The starting design was a nanobody of 119 residues, set against a mostly helical face of an Hpt domain-containing protein from Alphaproteobacteria. All structures and effects on binding described here were computed, not measured.

Target: MSISPRALERMKELIGGDETVLAEILQSFIDEAEPLAEAVLAAARDGRLDLLGRAAHTIKSSARDFGDAEFAELCAAIEFGSKHGALVDAMESSQLIARGCLTLKEELAAYIGRELNGETT

Starting nanobody: EVQLQESGGGLVQAGGSLRLSCAASGRTFRIRDIGWFRQAPGKEREFVAEIYWNVDRTYYADSVKGRFTISRDNAKNTVYLQMNSLKPEDTAVYYCAAELWFSDDFGYWGQGTQVTVSS

Predicted complex (target, then binder):
């Protein structure tokens, strides 16, 4: 599971090539990633499948935008299972989503540092 | 988050024109695109037009192509729908809606503005 440079270039094109705006958009996900991962874990601990499904939906959308198709499919499956009572192990599912969300955070932070905030030479 | 407020609706005779406005506020950098939708009495809400927030990409429903023009003024955080050659069938409540990055649907909606086209 990993972000796609092609997907991030596509996002940059849709914002008119503005790397500062792209960095702000990516940073907004980075800032929300840890609270979102905690919300996913809390939803499972509290037996709140409604909240787990909503969080999985949000993370699925982010994963698709970043081009992480495998993680997006995992989120889609967990979203579906949460909504239809077909989720076998909500705690295991929440841990998978939470780890994946934090991995996306780390990859995006690295992308920003490497590709958008690039050193002036 | 993002808030949207429509304005510019009213009563107009067939063949007339109106311009709707959709003012966005809050964390507007999150907006990917703005769409206009409409709902006539007893009908399902339908897509009218859409514009990307940061680039000049627009899309129109077939029923309004050539008559309606969507545009934006990002300095004012506002999207416009210019409606020309109005017909009675254009009568509806018009809504603007925002699709944010990291979403795959329009999740933020205005309150709606009524457009009534008389014959």

Residues are numbered sequentially along each chain, without an antibody numbering scheme. In the nanobody's CDR3, W101 lay against target M11, L14, I15 and I25. Its neighbor F102 met target M11, I25, F29, S62, D65 and F66, with a backbone hydrogen bond to D65. From CDR2, Y52, V55 and R57 rested on target L14, and N54 on target I15. In CDR1, the nanobody's own F29 lay against target E24 and I25, while R30 formed a salt bridge with target E32, which also had the like-charged framework residue E1 nearby. Each candidate was made from, and compared with, the best design up to that point, called the parent sequence. All mutations were in the nanobody.

The first candidate carried V55→S/W101→Y and, all told, was predicted to bind more weakly than the parent sequence. It could not be placed reliably on the target. Serine offered less nonpolar surface for target L14, and tyrosine a smaller, more polar ring for the patch around target M11 and I25. Either could have been responsible.

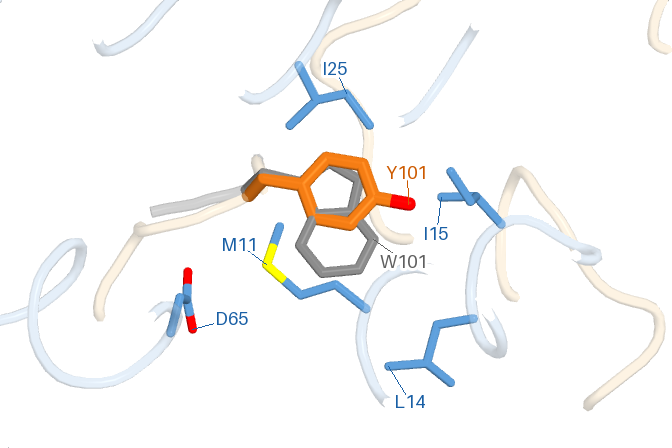
W101→Y is overlaid on the parent pose near target M11, L14, I15 and I25, with the old side chain gray, the new one orange and target residues blue. Here and below, any dashes link polar atoms that lie close in one sampled model; the text counts only contacts that most of the models share.

In terms of predicted binding, F29→M/F102→Y was a step backward, and no dependable pose emerged. Methionine replaced a rigid ring beside target E24 and I25 with a flexible chain. Tyrosine added a hydroxyl that may have been awkward to bury near target F29 and F66.

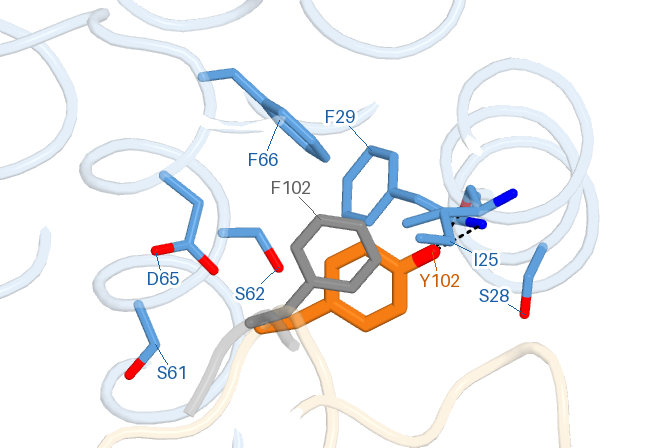
F102→Y is shown with target I25, F29, S62, D65 and F66.

The affinity of the W101→V candidate was estimated to be lower than that of the parent sequence. This mutation alone left the docking uncertain. A short, branched valine presumably could not span target M11, L14, I15 and I25 as the broad indole of tryptophan had.

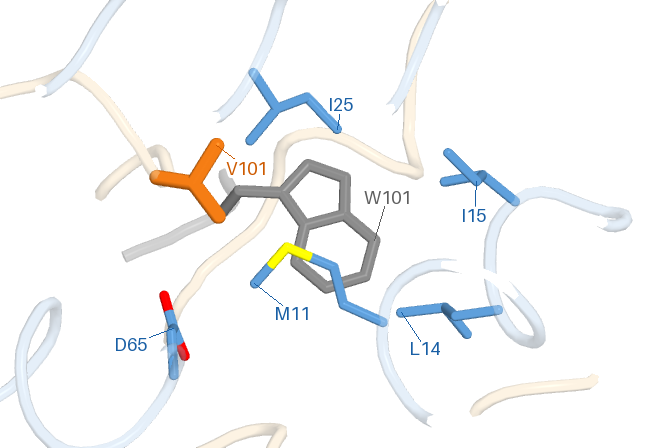
W101→V is shown with target M11, L14, I15 and I25.

With R32→S/F102→S in place, the nanobody plausibly bound worse, according to the prediction, and had no well-defined position. R32 in CDR1 had made no steady contact, whereas F102 had sat among target M11, I25, F29 and F66. Loss of the ring was the likelier cause, though the pair did not isolate it.

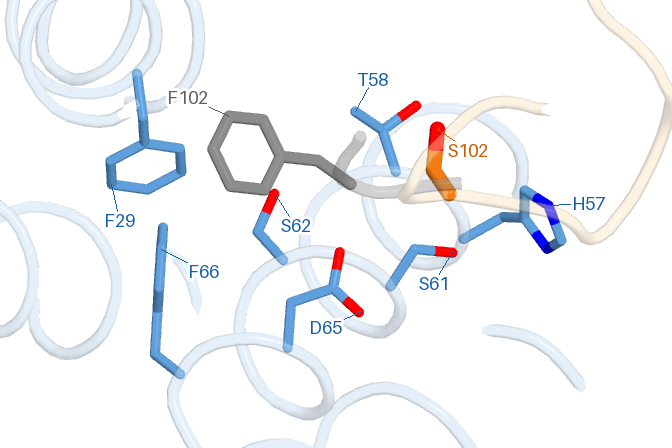
F102→S is overlaid on the parent pose beside target F29, S62, D65 and F66.

Modeling suggested that the nanobody lost affinity upon N54→V/D104→T, and its placement became unreliable. N54 had rested on target I15, while D104 in CDR3 had only grazed target H57, K60 and S61. Threonine removed a negative charge near that lysine, and valine may have suited the CDR2 loop poorly, but the old contacts did not settle the cause.

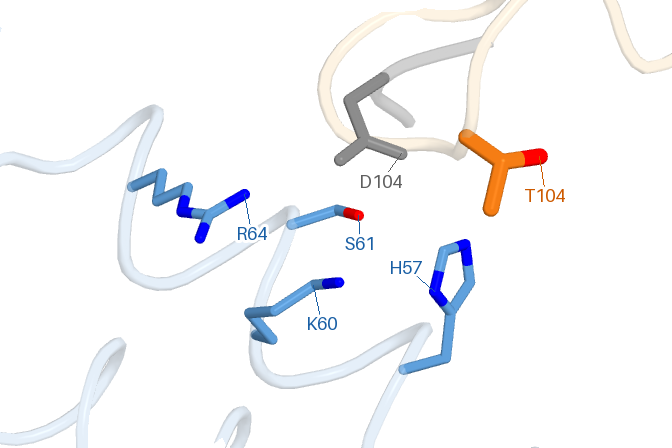
D104→T is overlaid on the parent pose near target H57, K60, S61 and R64.

All told, the W101→L candidate was predicted to bind more weakly, with no trustworthy pose. Leucine is hydrophobic and larger than valine, yet it too failed to stand in for tryptophan. The patch formed by target M11, L14, I15 and I25 seemed to need a wide, flat side chain as well as a nonpolar one.

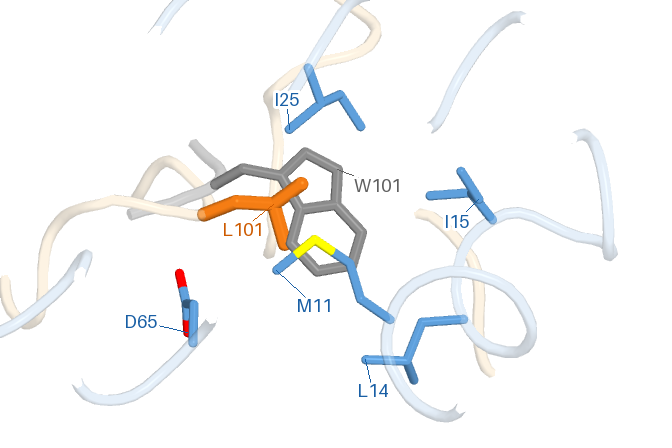
W101→L is shown with target M11, L14, I15 and I25.

For predicted binding, N54→K/R57→Y was neither a gain nor a loss. Lysine rested on target I15 as asparagine had, and tyrosine took over arginine's contact with target L14. Both have carbon surface to lay against a nonpolar neighbor, but neither found a new partner. The parent sequence was retained.

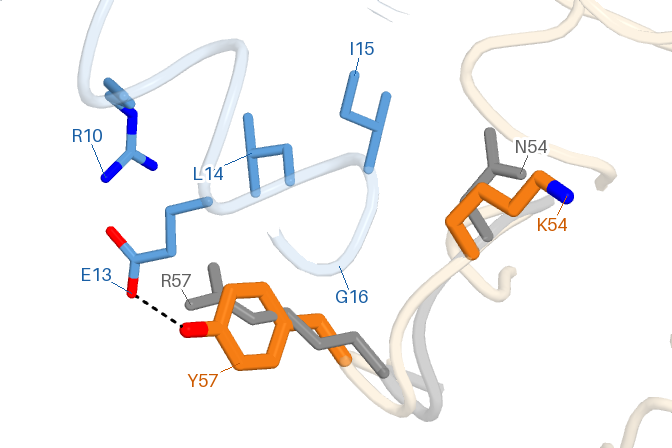
N54→K/R57→Y is shown with target E13, L14, I15 and G16.

The affinity of R57→G/D104→E was estimated to be below that of the parent sequence, and the binding position was unresolved. Glycine removed the side chain that had touched target L14 and may have loosened the loop. Glutamate kept the charge near target K60 but on a longer arm. Their effects could not be separated.

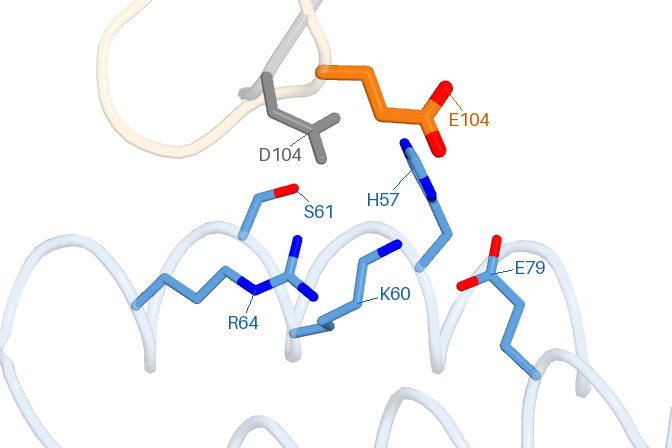
D104→E is overlaid on the parent pose near target H57, K60, S61 and R64.

With N54→Y in place, the nanobody was expected to bind far better. Tyrosine kept the contact with target I15 and also reached target V21, which neither asparagine nor lysine had done. Its ring probably covered more of this hydrophobic patch, and as the only mutation it could be credited with the gain. This candidate became the parent sequence.

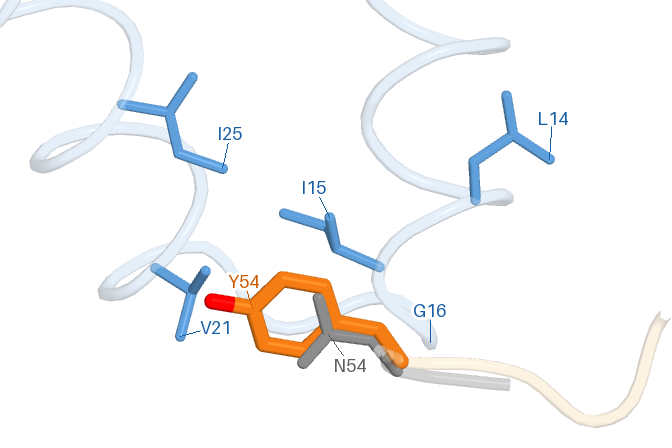
N54→Y is shown with target L14, I15, V21 and I25.

Modeling suggested a large loss of affinity upon R30→W/Y52→M, which yielded no credible pose. Tryptophan could not reproduce arginine's salt bridge with target E32, and methionine withdrew an aromatic ring from target L14. Either loss may have mattered.

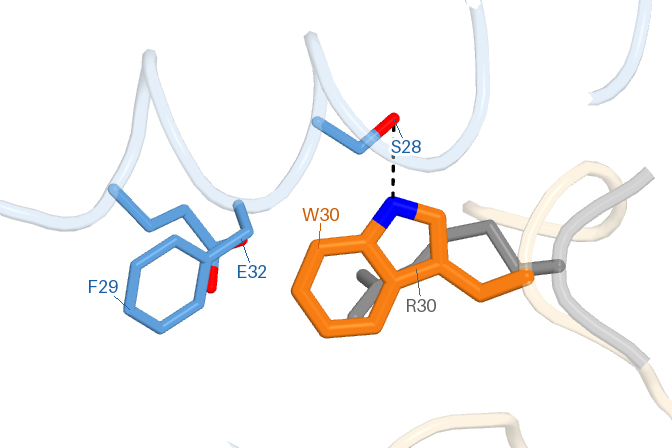
R30→W is shown with target S28, F29 and E32.

All told, Y54→T/D104→W was predicted to bind far more weakly and could not be docked with confidence. Threonine gave up the ring that had bridged target I15 and V21. In this parent sequence, D104 also formed salt bridges with target K60 and R64 and a hydrogen bond with target S61. A bulky, uncharged tryptophan was probably a poor match for those partners.

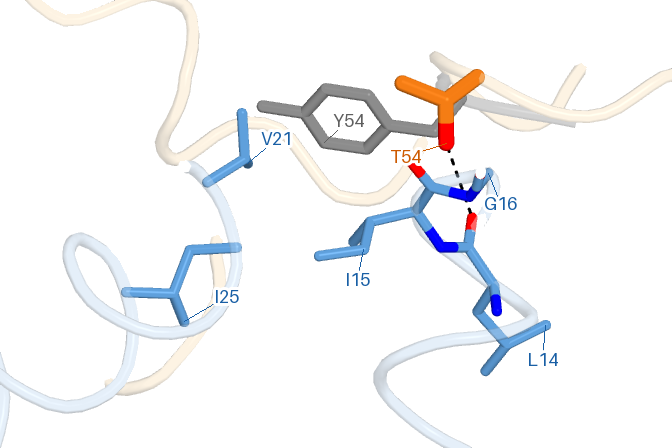
Y54→T is shown with target L14, I15, V21 and I25.

In terms of predicted binding, D33→I/S103→R was an improvement. Serine in CDR3 had merely brushed target S61, whereas arginine formed a salt bridge with target E32, and nanobody R30 gained a contact with target S28. Position 33 in CDR1 had no steady contact before or after. The new charge pair was the most visible explanation, although isoleucine may have helped indirectly. Both mutations passed into the parent sequence.

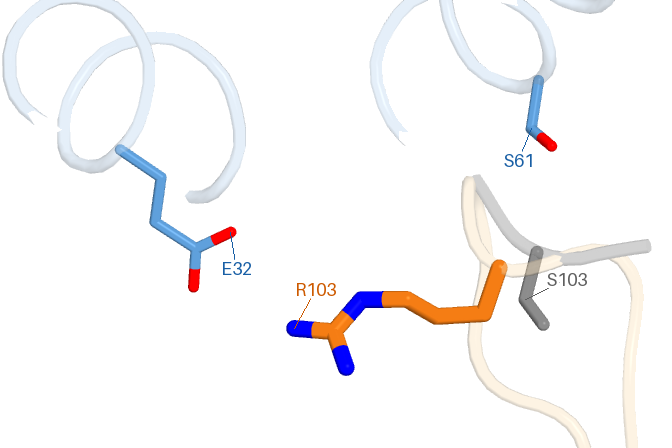
S103→R is shown with target E32 and S61.

The affinity of R30→N/W101→Y was estimated to be far lower than that of the parent sequence, and no reliable arrangement was found. Asparagine, short and neutral, replaced the arginine that had lain on target S28 and paired with target E32. Tyrosine again offered less ring surface to target M11, L14, I15 and I25, so both sites may have suffered.

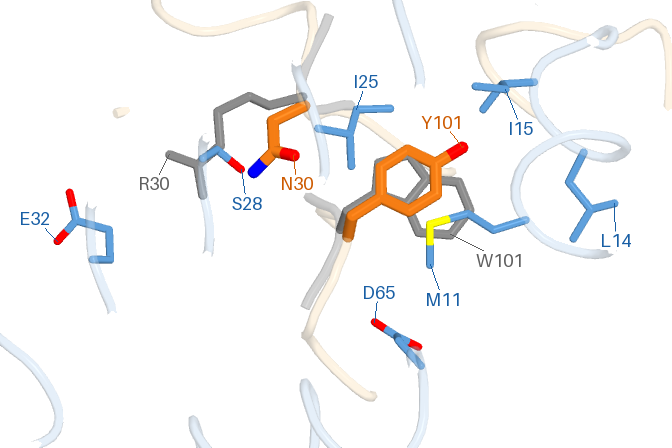
R30→N/W101→Y is shown with target M11, L14, I15, I25, S28 and E32.

With F29→L/R57→K in place, the nanobody plausibly bound better, judging by the model. Leucine kept the contacts with target E24 and I25, while lysine touched target L14 more lightly than arginine had. Elsewhere, nanobody D104 gained a hydrogen bond to target H57. The local contacts did not explain the gain, which may have reflected a small shift of the whole nanobody. The pair was carried forward into the parent sequence.

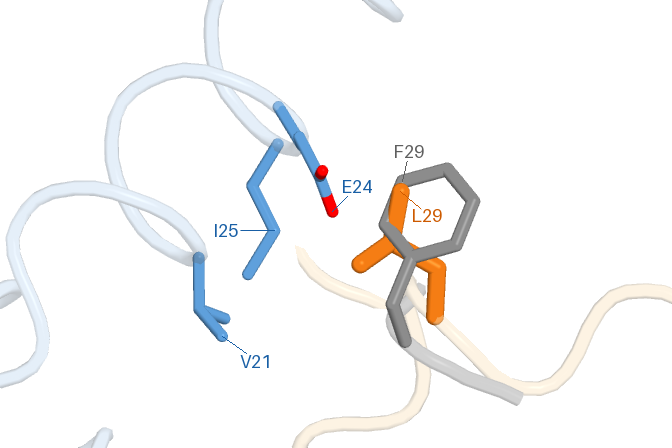
F29→L is shown with target V21, E24 and I25.

Modeling suggested that the nanobody lost affinity upon Y52→F/F102→L. Phenylalanine at 52 still rested on target L14. Leucine at 102 kept the backbone hydrogen bond and much of the packing, but no longer reached target M11. Nanobody L29 also lost target I25, and R103 lost a contact with target T58. Leucine probably filled the site less fully, though the missing hydroxyl at 52 could have contributed.

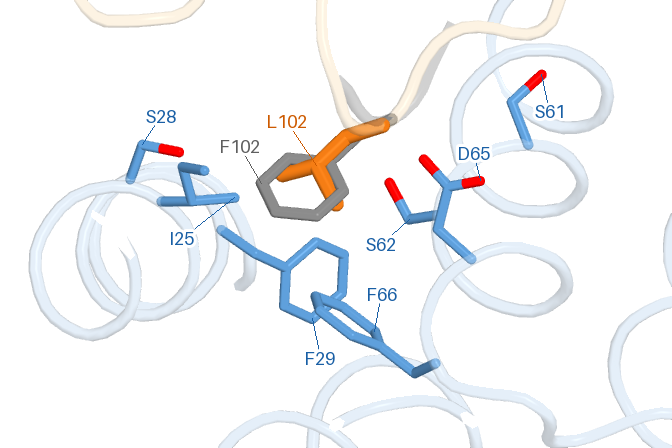
F102→L is shown with target I25, F29, S62, D65 and F66.

All told, W101→S/F102→S was predicted to bind far more weakly, with no convincing pose. Small polar side chains replaced both CDR3 rings, presumably leaving the hydrophobic surface from target M11 and L14 across to F29 and F66 uncovered.

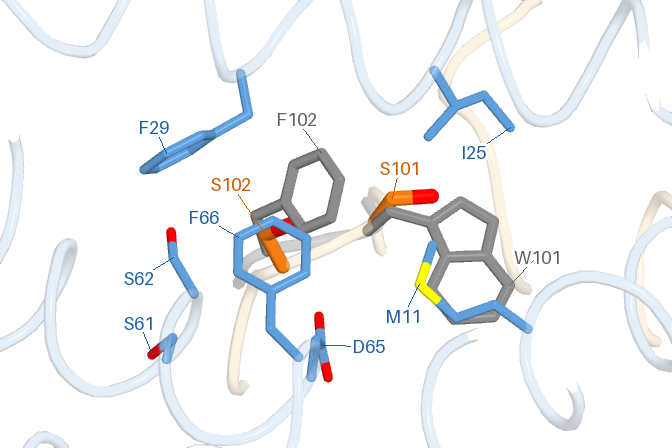
W101→S/F102→S is overlaid on the parent pose near target M11, I25, F29 and F66.

The best design overall therefore carried F29→L/D33→I/N54→Y/R57→K/S103→R. It was predicted to bind far better than the starting nanobody, with a confidently modeled interface.

Final nanobody: EVQLQESGGGLVQAGGSLRLSCAASGRTLRIRIIGWFRQAPGKEREFVAEIYWYVDKTYYADSVKGRFTISRDNAKNTVYLQMNSLKPEDTAVYYCAAELWFRDDFGYWGQGTQVTVSS

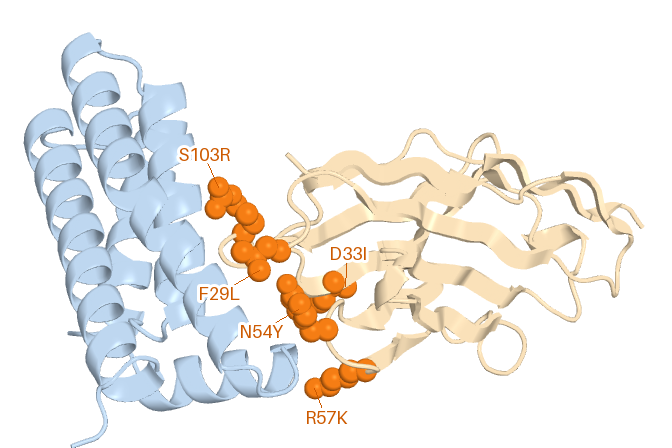
The final complex is shown with the target pale blue, the nanobody pale orange and the side chains that differ from the start as orange spheres.

The predictions favored a binder that covered the target's hydrophobic patch with large rings. Tryptophan at nanobody position 101 spanned target M11, L14, I15 and I25, and phenylalanine at 102 lay among target M11, I25, F29 and F66 while its backbone bonded to D65. Tyrosine at 54, which in the final design met target I15, V21 and I25, gave the clearest predicted gain. Nanobody Y52 and V55 covered target L14, leucine sufficed at 29, and position 57 accepted arginine, tyrosine or lysine in the combinations tried.

Around that core, the predictions favored complementary charges: arginines at 30 and 103 for target E32, arginine at 32 for target D65, and aspartate at 104 for target R64 and H57. They disfavored smaller side chains at 101. Every candidate that replaced F102, R30 or D104 also fared worse, although each carried a second mutation, so the case for preserving those residues was less direct.